# Exploring a nanobody against Auxin-induced protein 15A-like

Target, Auxin-induced protein 15A-like from Mesangiospermae: MLYYDSVAEMPKNQSDEQRRTAPKGHFVVYVGSSRRRFVVPTSYLKNPNFQQLLEESAEEYGFNNPMGIVLPCDESTFERLTAFLDRCSS

Starting nanobody, numbered sequentially along the chain: EVQLVESGGGLVQPGGSLTLSCAASGFTISNYAMAWYRQAPGKKRELVAFIGRVSLTIYMDSVKGRFTISRDNAKNSVYLQMNSLRAEDTAVYYCAAIHPATESQSWGQGTLVTVSS

Backbone model:
């Protein structure tokens, strides 16, 4: 089960994440103080709550954060938002 | 309610560059997130680049490092600088204003970009 994925996908570290890109139609965000990595669809960009998080990100961390896009919410809040967005997507 | 007019497309060789422009009228872009989408024949329209009201940018991975979205609120315009163009970048490119409350967006006629050797 995880053996094949573990061999092909090294433990999470900056080198692996930098070598791996988001699938087409997706982008990467980092959430909360732990900076957990999420891969999200670009359809989220149309949602006003998600846009508000992006604006808060820019205000707190700047427009060109070298770490990428960091969202200023905790993981549980983010996961509830994504669950909602997934139900609303067509 | 909004009008967006894309321009700057054309025929270019692989490795070449183009700058696309998007002129908005009937509204002020400063209040909107803006984006470029593209659609190749037989494919779905896909997001290429996004720029927030406060200029945070997001790119699809295949164009990151080659394309740059920018906005000039004083000129009510958005731009897409496209460098190191590849055949797979061939598409009609559309500018969009992303309204936070609805999906009602005006798409102009688009501007055709053809990358061919």
């Amino acid at each position: 089960m995880l053996y094949y994925d573990s061999v092909a996908e090294m433990p999470k570290n900056q080198s692996d994440e930098q070598r791996r890109t988001a699938p087409k139609g997706h982008f990467v965000v980092y959430v909360g103080s732990s900076r957990r990595r999420f891969v999200v669809p670009t359809s989220y960009l149309k949602n006003p709550n998600f846009q508000q998080l992006l604006e808060e990100s820019a205000e707190e961390y700047g427009f060109n954060n070298p770490m990428g896009i960091v969202l200023p919410c905790d993981e549980s809040t983010f996961e509830r938002l994504t669950a909602f967005l997934d139900r609303c997507s067509s | 309610e909004v009008q967006l007019v894309e321009s700057g497309g054309g025929l270019v060789q692989p490795g070449g560059s183009l700058t696309l422009s998007c002129a908005a009228s009937g509204f002020t872009i400063s209040n909107y997130a803006m984006a470029w989408y593209r659609q190749a024949p037989g494919k779905k329209r896909e997001l290429v680049a996004f720029i927030g009201r406060v200029s945070l940018t997001i790119y699809m991975d295949s164009v990151k490092g080659r394309f740059t979205i920018s906005r000039d609120n004083a000129k009510n315009s958005v731009y897409l600088q496209m460098n190191s163009l590849r055949a797979e970048d061939t598409a009609v490119y559309y500018c969009a204003a992303i309204h936070p409350a609805t999906e009602s967006q005006s798409w102009g006629q688009g501007t055709l970009v053809t990358v061919s050797s």

All structures and binding effects here are computed predictions, not laboratory measurements.

## 1. What does E103G do in the binder's CDR3?

Prediction: E103G ranks higher and becomes the current lead. The glutamate has no stable partner, while glycine grazes target K46 and P48. Binder M60 gains contact with target G25, and binder D61 stops packing against target A22. These small shifts do not clearly explain the gain.

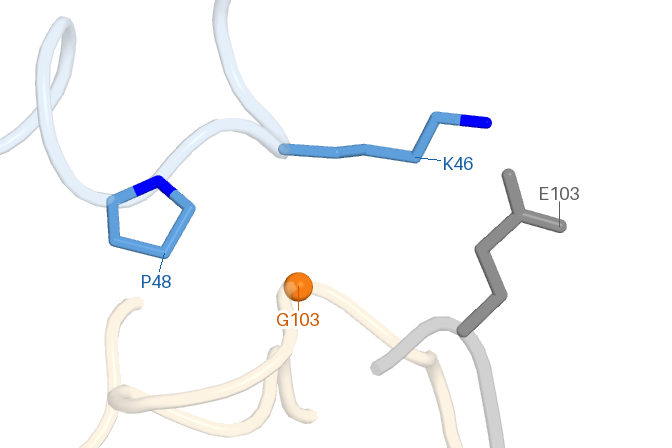
E103G near target K46 and P48, with the old binder overlaid on the new pose (old side chain gray, new residue orange, target blue). Only one of the repeated predictions is pictured each time, with dashes for its possible hydrogen bonds; the text goes by what most predictions agree on, which may be fewer bonds.

## 2. What happens with R53Y in CDR2?

Prediction: R53Y is predicted to diminish binding. Arginine forms a salt bridge with target E55. Tyrosine instead offers packing and a backbone hydrogen bond there, which probably cannot replace the attraction between opposite charges.

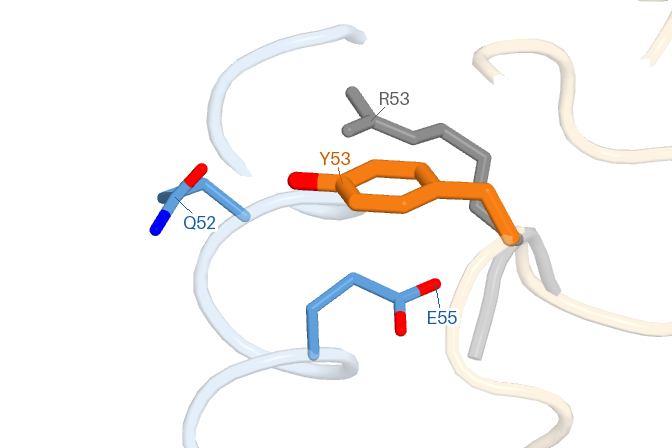
R53Y with target Q52 and E55.

## 3. How does L56Y fare in CDR2?

Prediction: L56Y ranks lower than the current lead. Leucine rests against target A58, F63 and I69, whereas tyrosine meets L54, E55 and F63. Binder F50 also loses target L54, and binder M60 loses target G25. In this setting, the larger ring seems to disturb the surrounding fit.

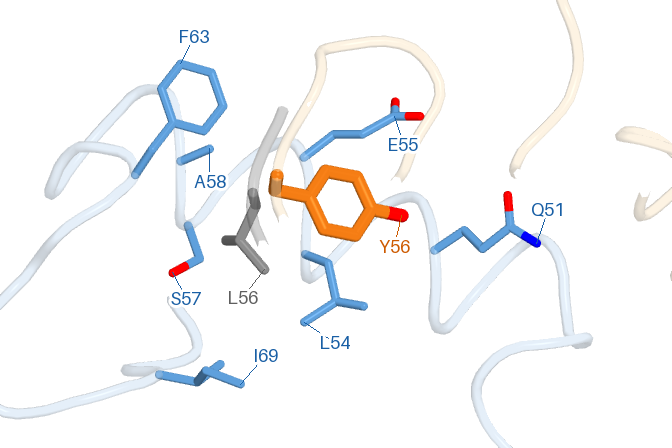
L56Y among target L54, E55, A58, F63 and I69.

## 4. What comes of V54I in CDR2?

Prediction: V54I ranks about level and is not kept. Valine contacts target E55, and isoleucine, one carbon larger, also reaches target F63. The added contact brings no evident advantage.

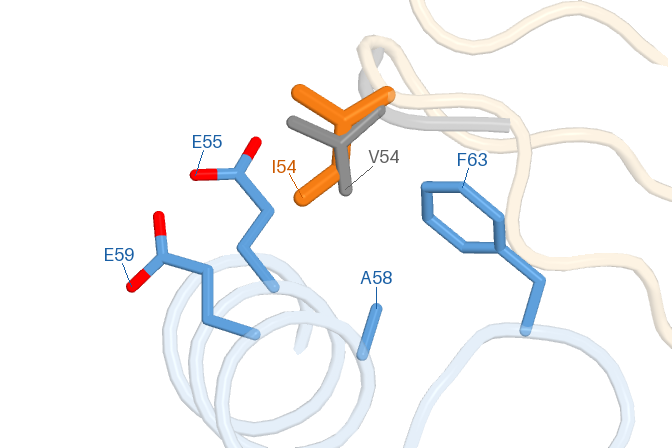
V54I near target E55, A58, E59 and F63.

## 5. What is the effect of I58Y in CDR2?

Prediction: I58Y is predicted to be very harmful. Isoleucine nestles against target F27, L54 and I69, a hydrophobic cluster. The variant cannot be placed reliably on the target, perhaps because tyrosine's ring and polar hydroxyl fit that cluster poorly.

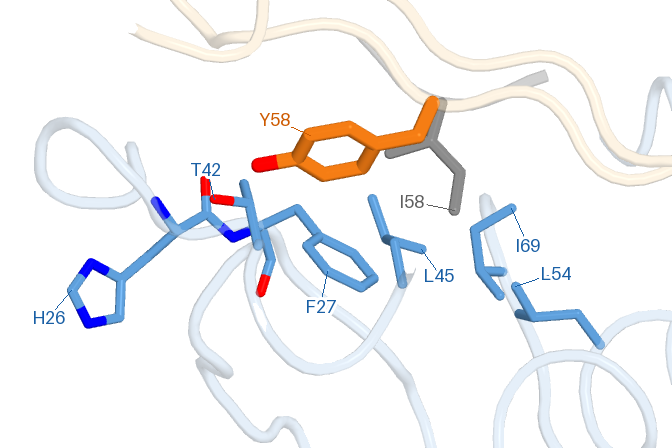
I58Y overlaid on the earlier design's pose, near target F27, L45, L54 and I69.

## 6. What does A33N do in CDR1?

Prediction: A33N is predicted to be harmless but no better, so alanine stays. Asparagine turns a faint contact with target Q51 into a hydrogen bond, and binder S55 gains packing against target F63. Binder V54 and I98 lose target E55 and K46, respectively, so the changes may cancel.

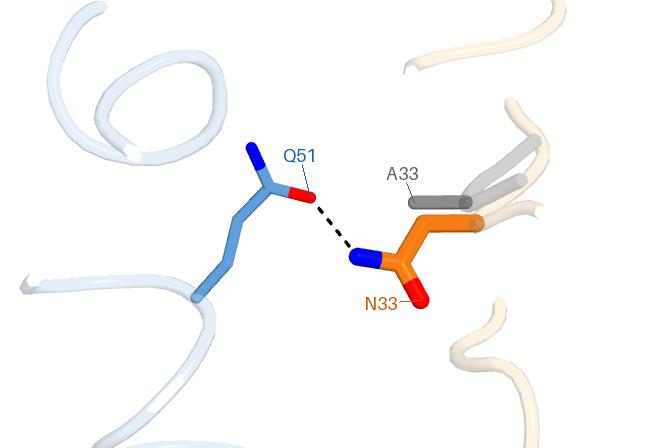
A33N beside target Q51.

## 7. How does I98Q in CDR3 compare?

Prediction: I98Q ranks about the same as the current lead and is set aside. Packing against target K46 gives way to a hydrogen bond with the backbone of target L45, apparently an even trade.

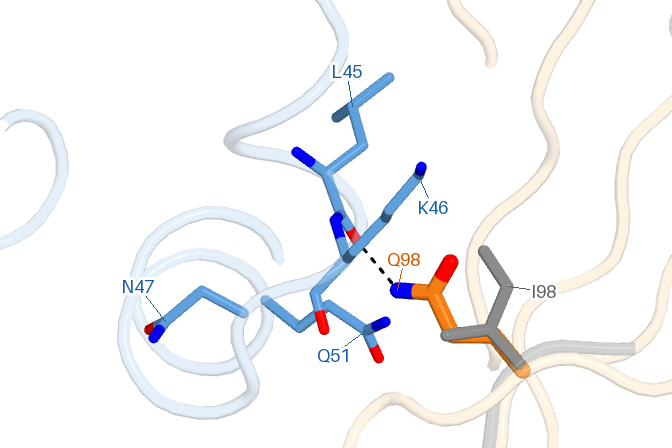
I98Q with target L45, K46, N47 and Q51.

## 8. What follows from R53L?

Prediction: R53L is predicted to diminish binding sharply. No dependable bound arrangement emerges. Leucine cannot form arginine's salt bridge to target E55, so this result, like R53Y, suggests that the positive charge matters.

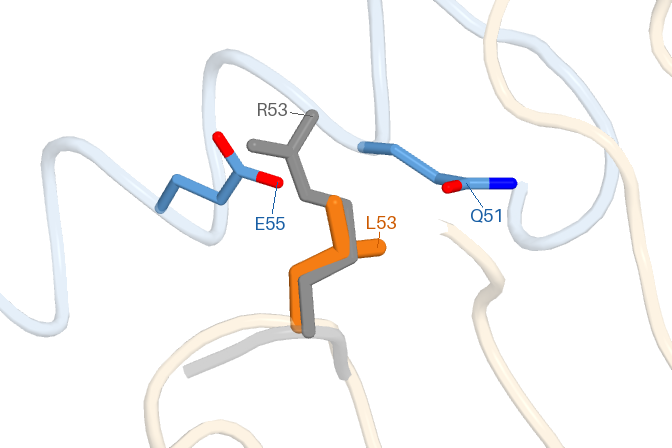
R53L superimposed on the earlier design's pose, with target Q51 and E55.

## 9. What about A33F?

Prediction: A33F ranks far lower. Alanine only brushes target Q51, and the variant's placement is uncertain. Since asparagine is tolerated, this site may have room for a modest side chain but not a bulky ring.

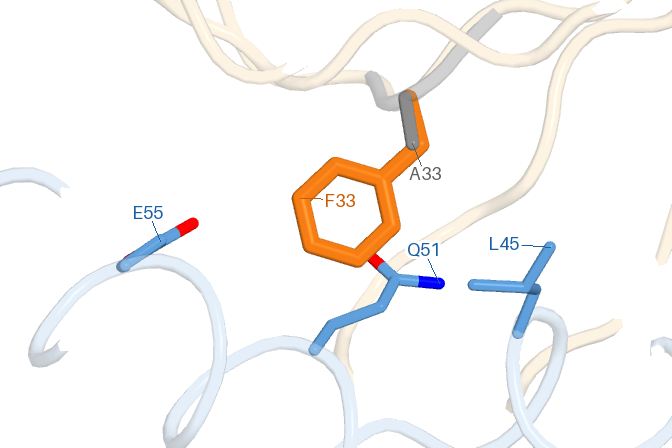
A33F overlaid on the earlier design's pose, near target L45, Q51 and E55.

## 10. What does T57L do in CDR2?

Prediction: T57L is predicted to be harmful. Threonine lightly contacts target I69, and leucine skims both I69 and F63. Such marginal contacts leave the decline unexplained.

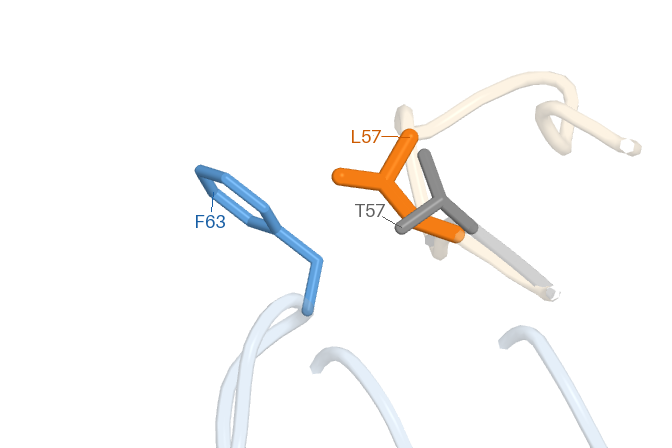
T57L beside target F63.

## 11. How does R53N+L56M+T57F fare?

Prediction: R53N+L56M+T57F ranks far lower, with no reliable complex to inspect. In the current lead, binder R53 pairs with target E55, binder L56 lies against target A58, F63 and I69, and binder T57 grazes that same I69. Losing the charge plausibly contributes, but the three effects cannot be separated.

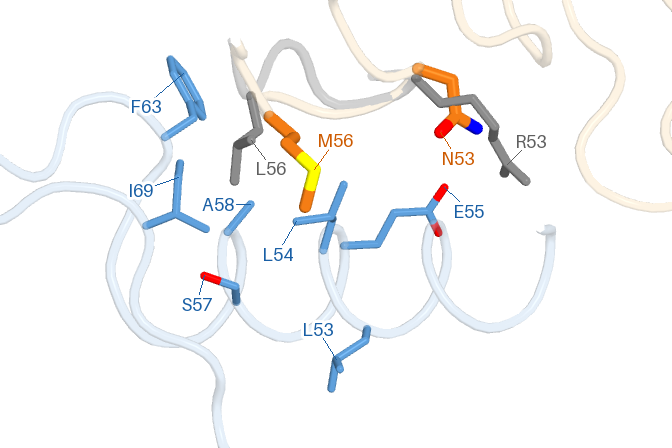
L56M and R53N overlaid on the earlier design's pose, near target E55, A58, F63 and I69.

## 12. What happens with F50L+L56Q+T57Y?

Prediction: F50L+L56Q+T57Y is predicted to diminish binding greatly, and its contacts cannot be assigned with confidence. These CDR2 mutations remove the ring that meets target L45 and L54, put a polar group at binder position 56, which faced a hydrophobic patch, and enlarge the barely engaged position 57. Any of them could contribute.

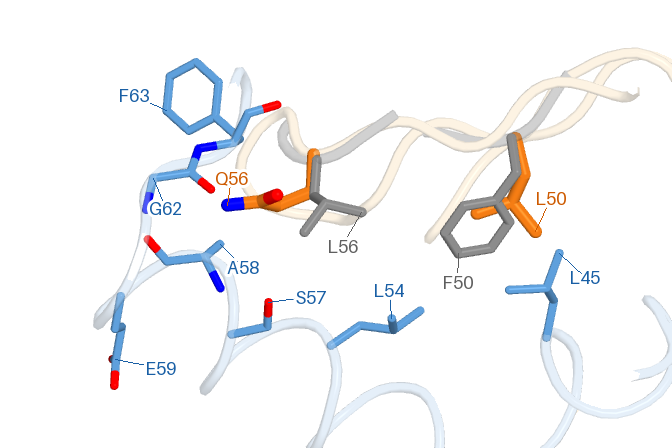
L56Q and F50L superimposed on the earlier design's pose, with target L45, L54, A58 and F63.

## 13. What comes of L56Y+A101E+Q105W?

Prediction: L56Y+A101E+Q105W ranks far lower and yields no trustworthy binding geometry. Besides replacing L56, it alters binder CDR3 residues A101, which brushes target P48, and Q105, which leans on target K46. L56Y alone costs less, suggesting that one or both CDR3 mutations add to the damage.

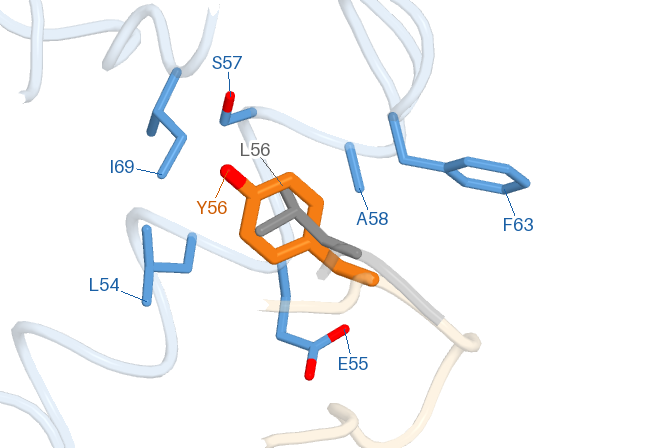
L56Y with target L54, E55, A58, F63 and I69.

## 14. What is the effect of S55G in CDR2?

Prediction: S55G is predicted to boost binding and joins E103G in the current lead. Serine and glycine both just skim target F63, but binder L56 now reaches target L54, while binder M60 loses target G25. Glycine's backbone freedom may help its neighbor settle.

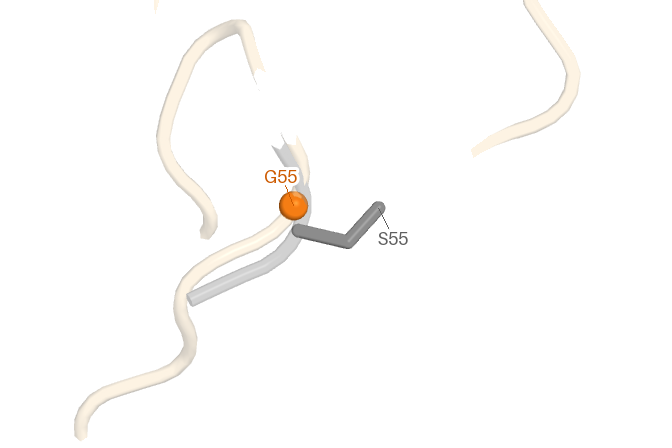
S55G, with no target residue close enough to be drawn.

## 15. How does G52T in CDR2 compare?

Prediction: G52T ranks higher and is carried forward. Glycine makes no lasting contact, whereas threonine presses against target L54. Binder F50 meanwhile trades target L54 for Q51. The small, branched side chain probably fills unused space.

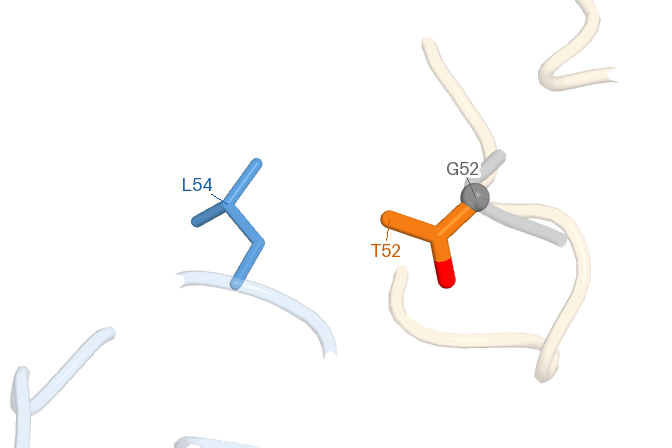
G52T beside target L54.

## 16. What follows from L56Y+T57A+Q105V?

Prediction: L56Y+T57A+Q105V is predicted to be helpful, and all three mutations enter the current lead. Tyrosine retains leucine's contacts with target L54, A58, F63 and I69. Alanine gives up a faint touch on target I69, valine preserves the packing against target K46, and binder M60 gains target F27.

L56Y ranks lower in step 3, so context seems to matter. Binder T52, G55 or A57 may help accommodate the ring, but no single mutation can be credited with this gain.

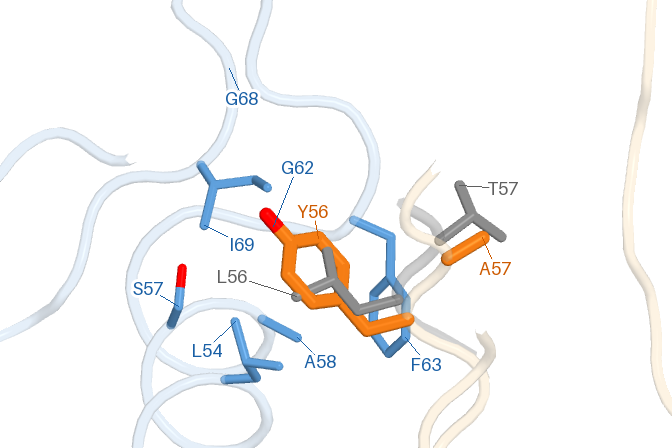
L56Y and T57A among target L54, A58, F63 and I69.

## 17. What does I58M do?

Prediction: I58M ranks far below the current lead. Methionine keeps target F27 and I69 but exchanges L54 for L45. Binder T52 shifts from target L54 to E55, and binder M60 loses target F27. Hydrophobicity alone seems insufficient here without isoleucine's compact, branched shape.

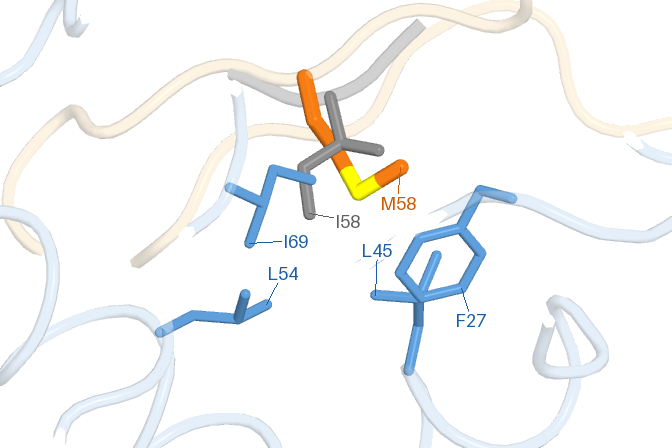
I58M with target F27, L45, L54 and I69.

## 18. How does I58P fare?

Prediction: I58P is predicted to be very harmful. Of target F27, L54 and I69, proline retains only I69. Binder T52 moves from target L54 to E55, binder M60 moves from target T42 to L45, and binder V54 loses target F63. Proline probably lacks the reach to cover the cluster and may distort the backbone.

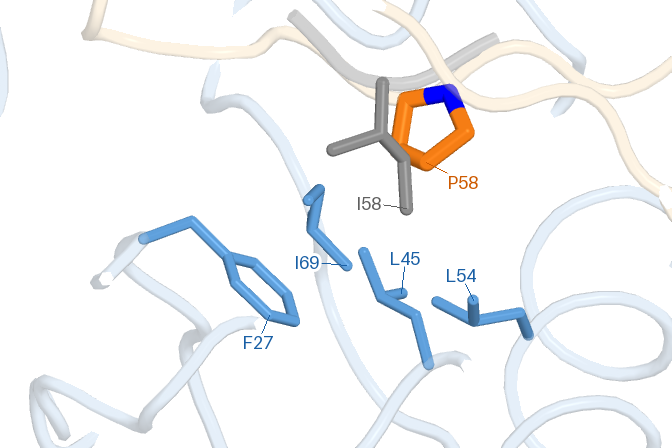
I58P with target F27, L45, L54 and I69.

## What does this target want from a binder?

The best design comes from step 16. It carries G52T+S55G+L56Y+T57A+E103G+Q105V and ranks far higher than the start, with a confidently predicted interface.

Final nanobody: EVQLVESGGGLVQPGGSLTLSCAASGFTISNYAMAWYRQAPGKKRELVAFITRVGYAIYMDSVKGRFTISRDNAKNSVYLQMNSLRAEDTAVYYCAAIHPATGSVSWGQGTLVTVSS

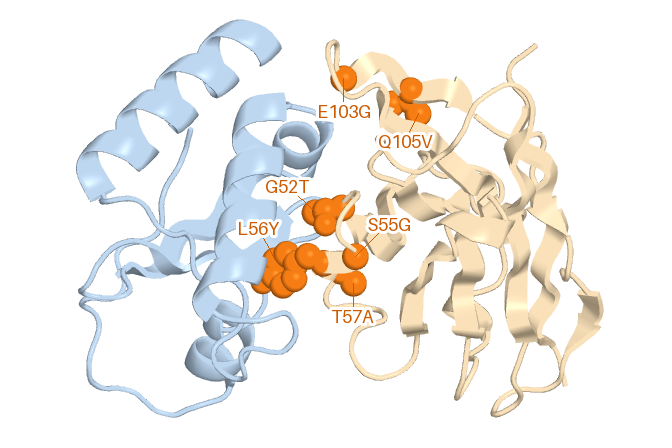
The final complex, with the target pale blue, the binder pale orange and side chains that differ from the start as orange spheres.

The predictions favor a CDR2 that closely fits the target's hydrophobic surface. Binder I58 covers target F27, L54 and I69, binder T52 adds to the packing at target L54, and binder F50 meets target L45 and Q51. Binder position 56 suits leucine or, in the final surroundings, tyrosine against target L54, A58, F63 and I69. Alongside, binder R53 supplies a positive charge for target E55, and binder V54 contacts target E55 and F63.

The framework and CDR3 lend support. Binder L47 and M60 rest on target T42, with M60 also reaching target F27, and binder D61 hydrogen-bonds to the backbone of target A22. Binder I98 and V105 lie against target K46.

Within the binder, the predictions also favor glycine at 55 and 103. They disfavor uncharged replacements for R53, a bulky ring at 33, leucine at 57, and tyrosine, methionine or proline in place of I58.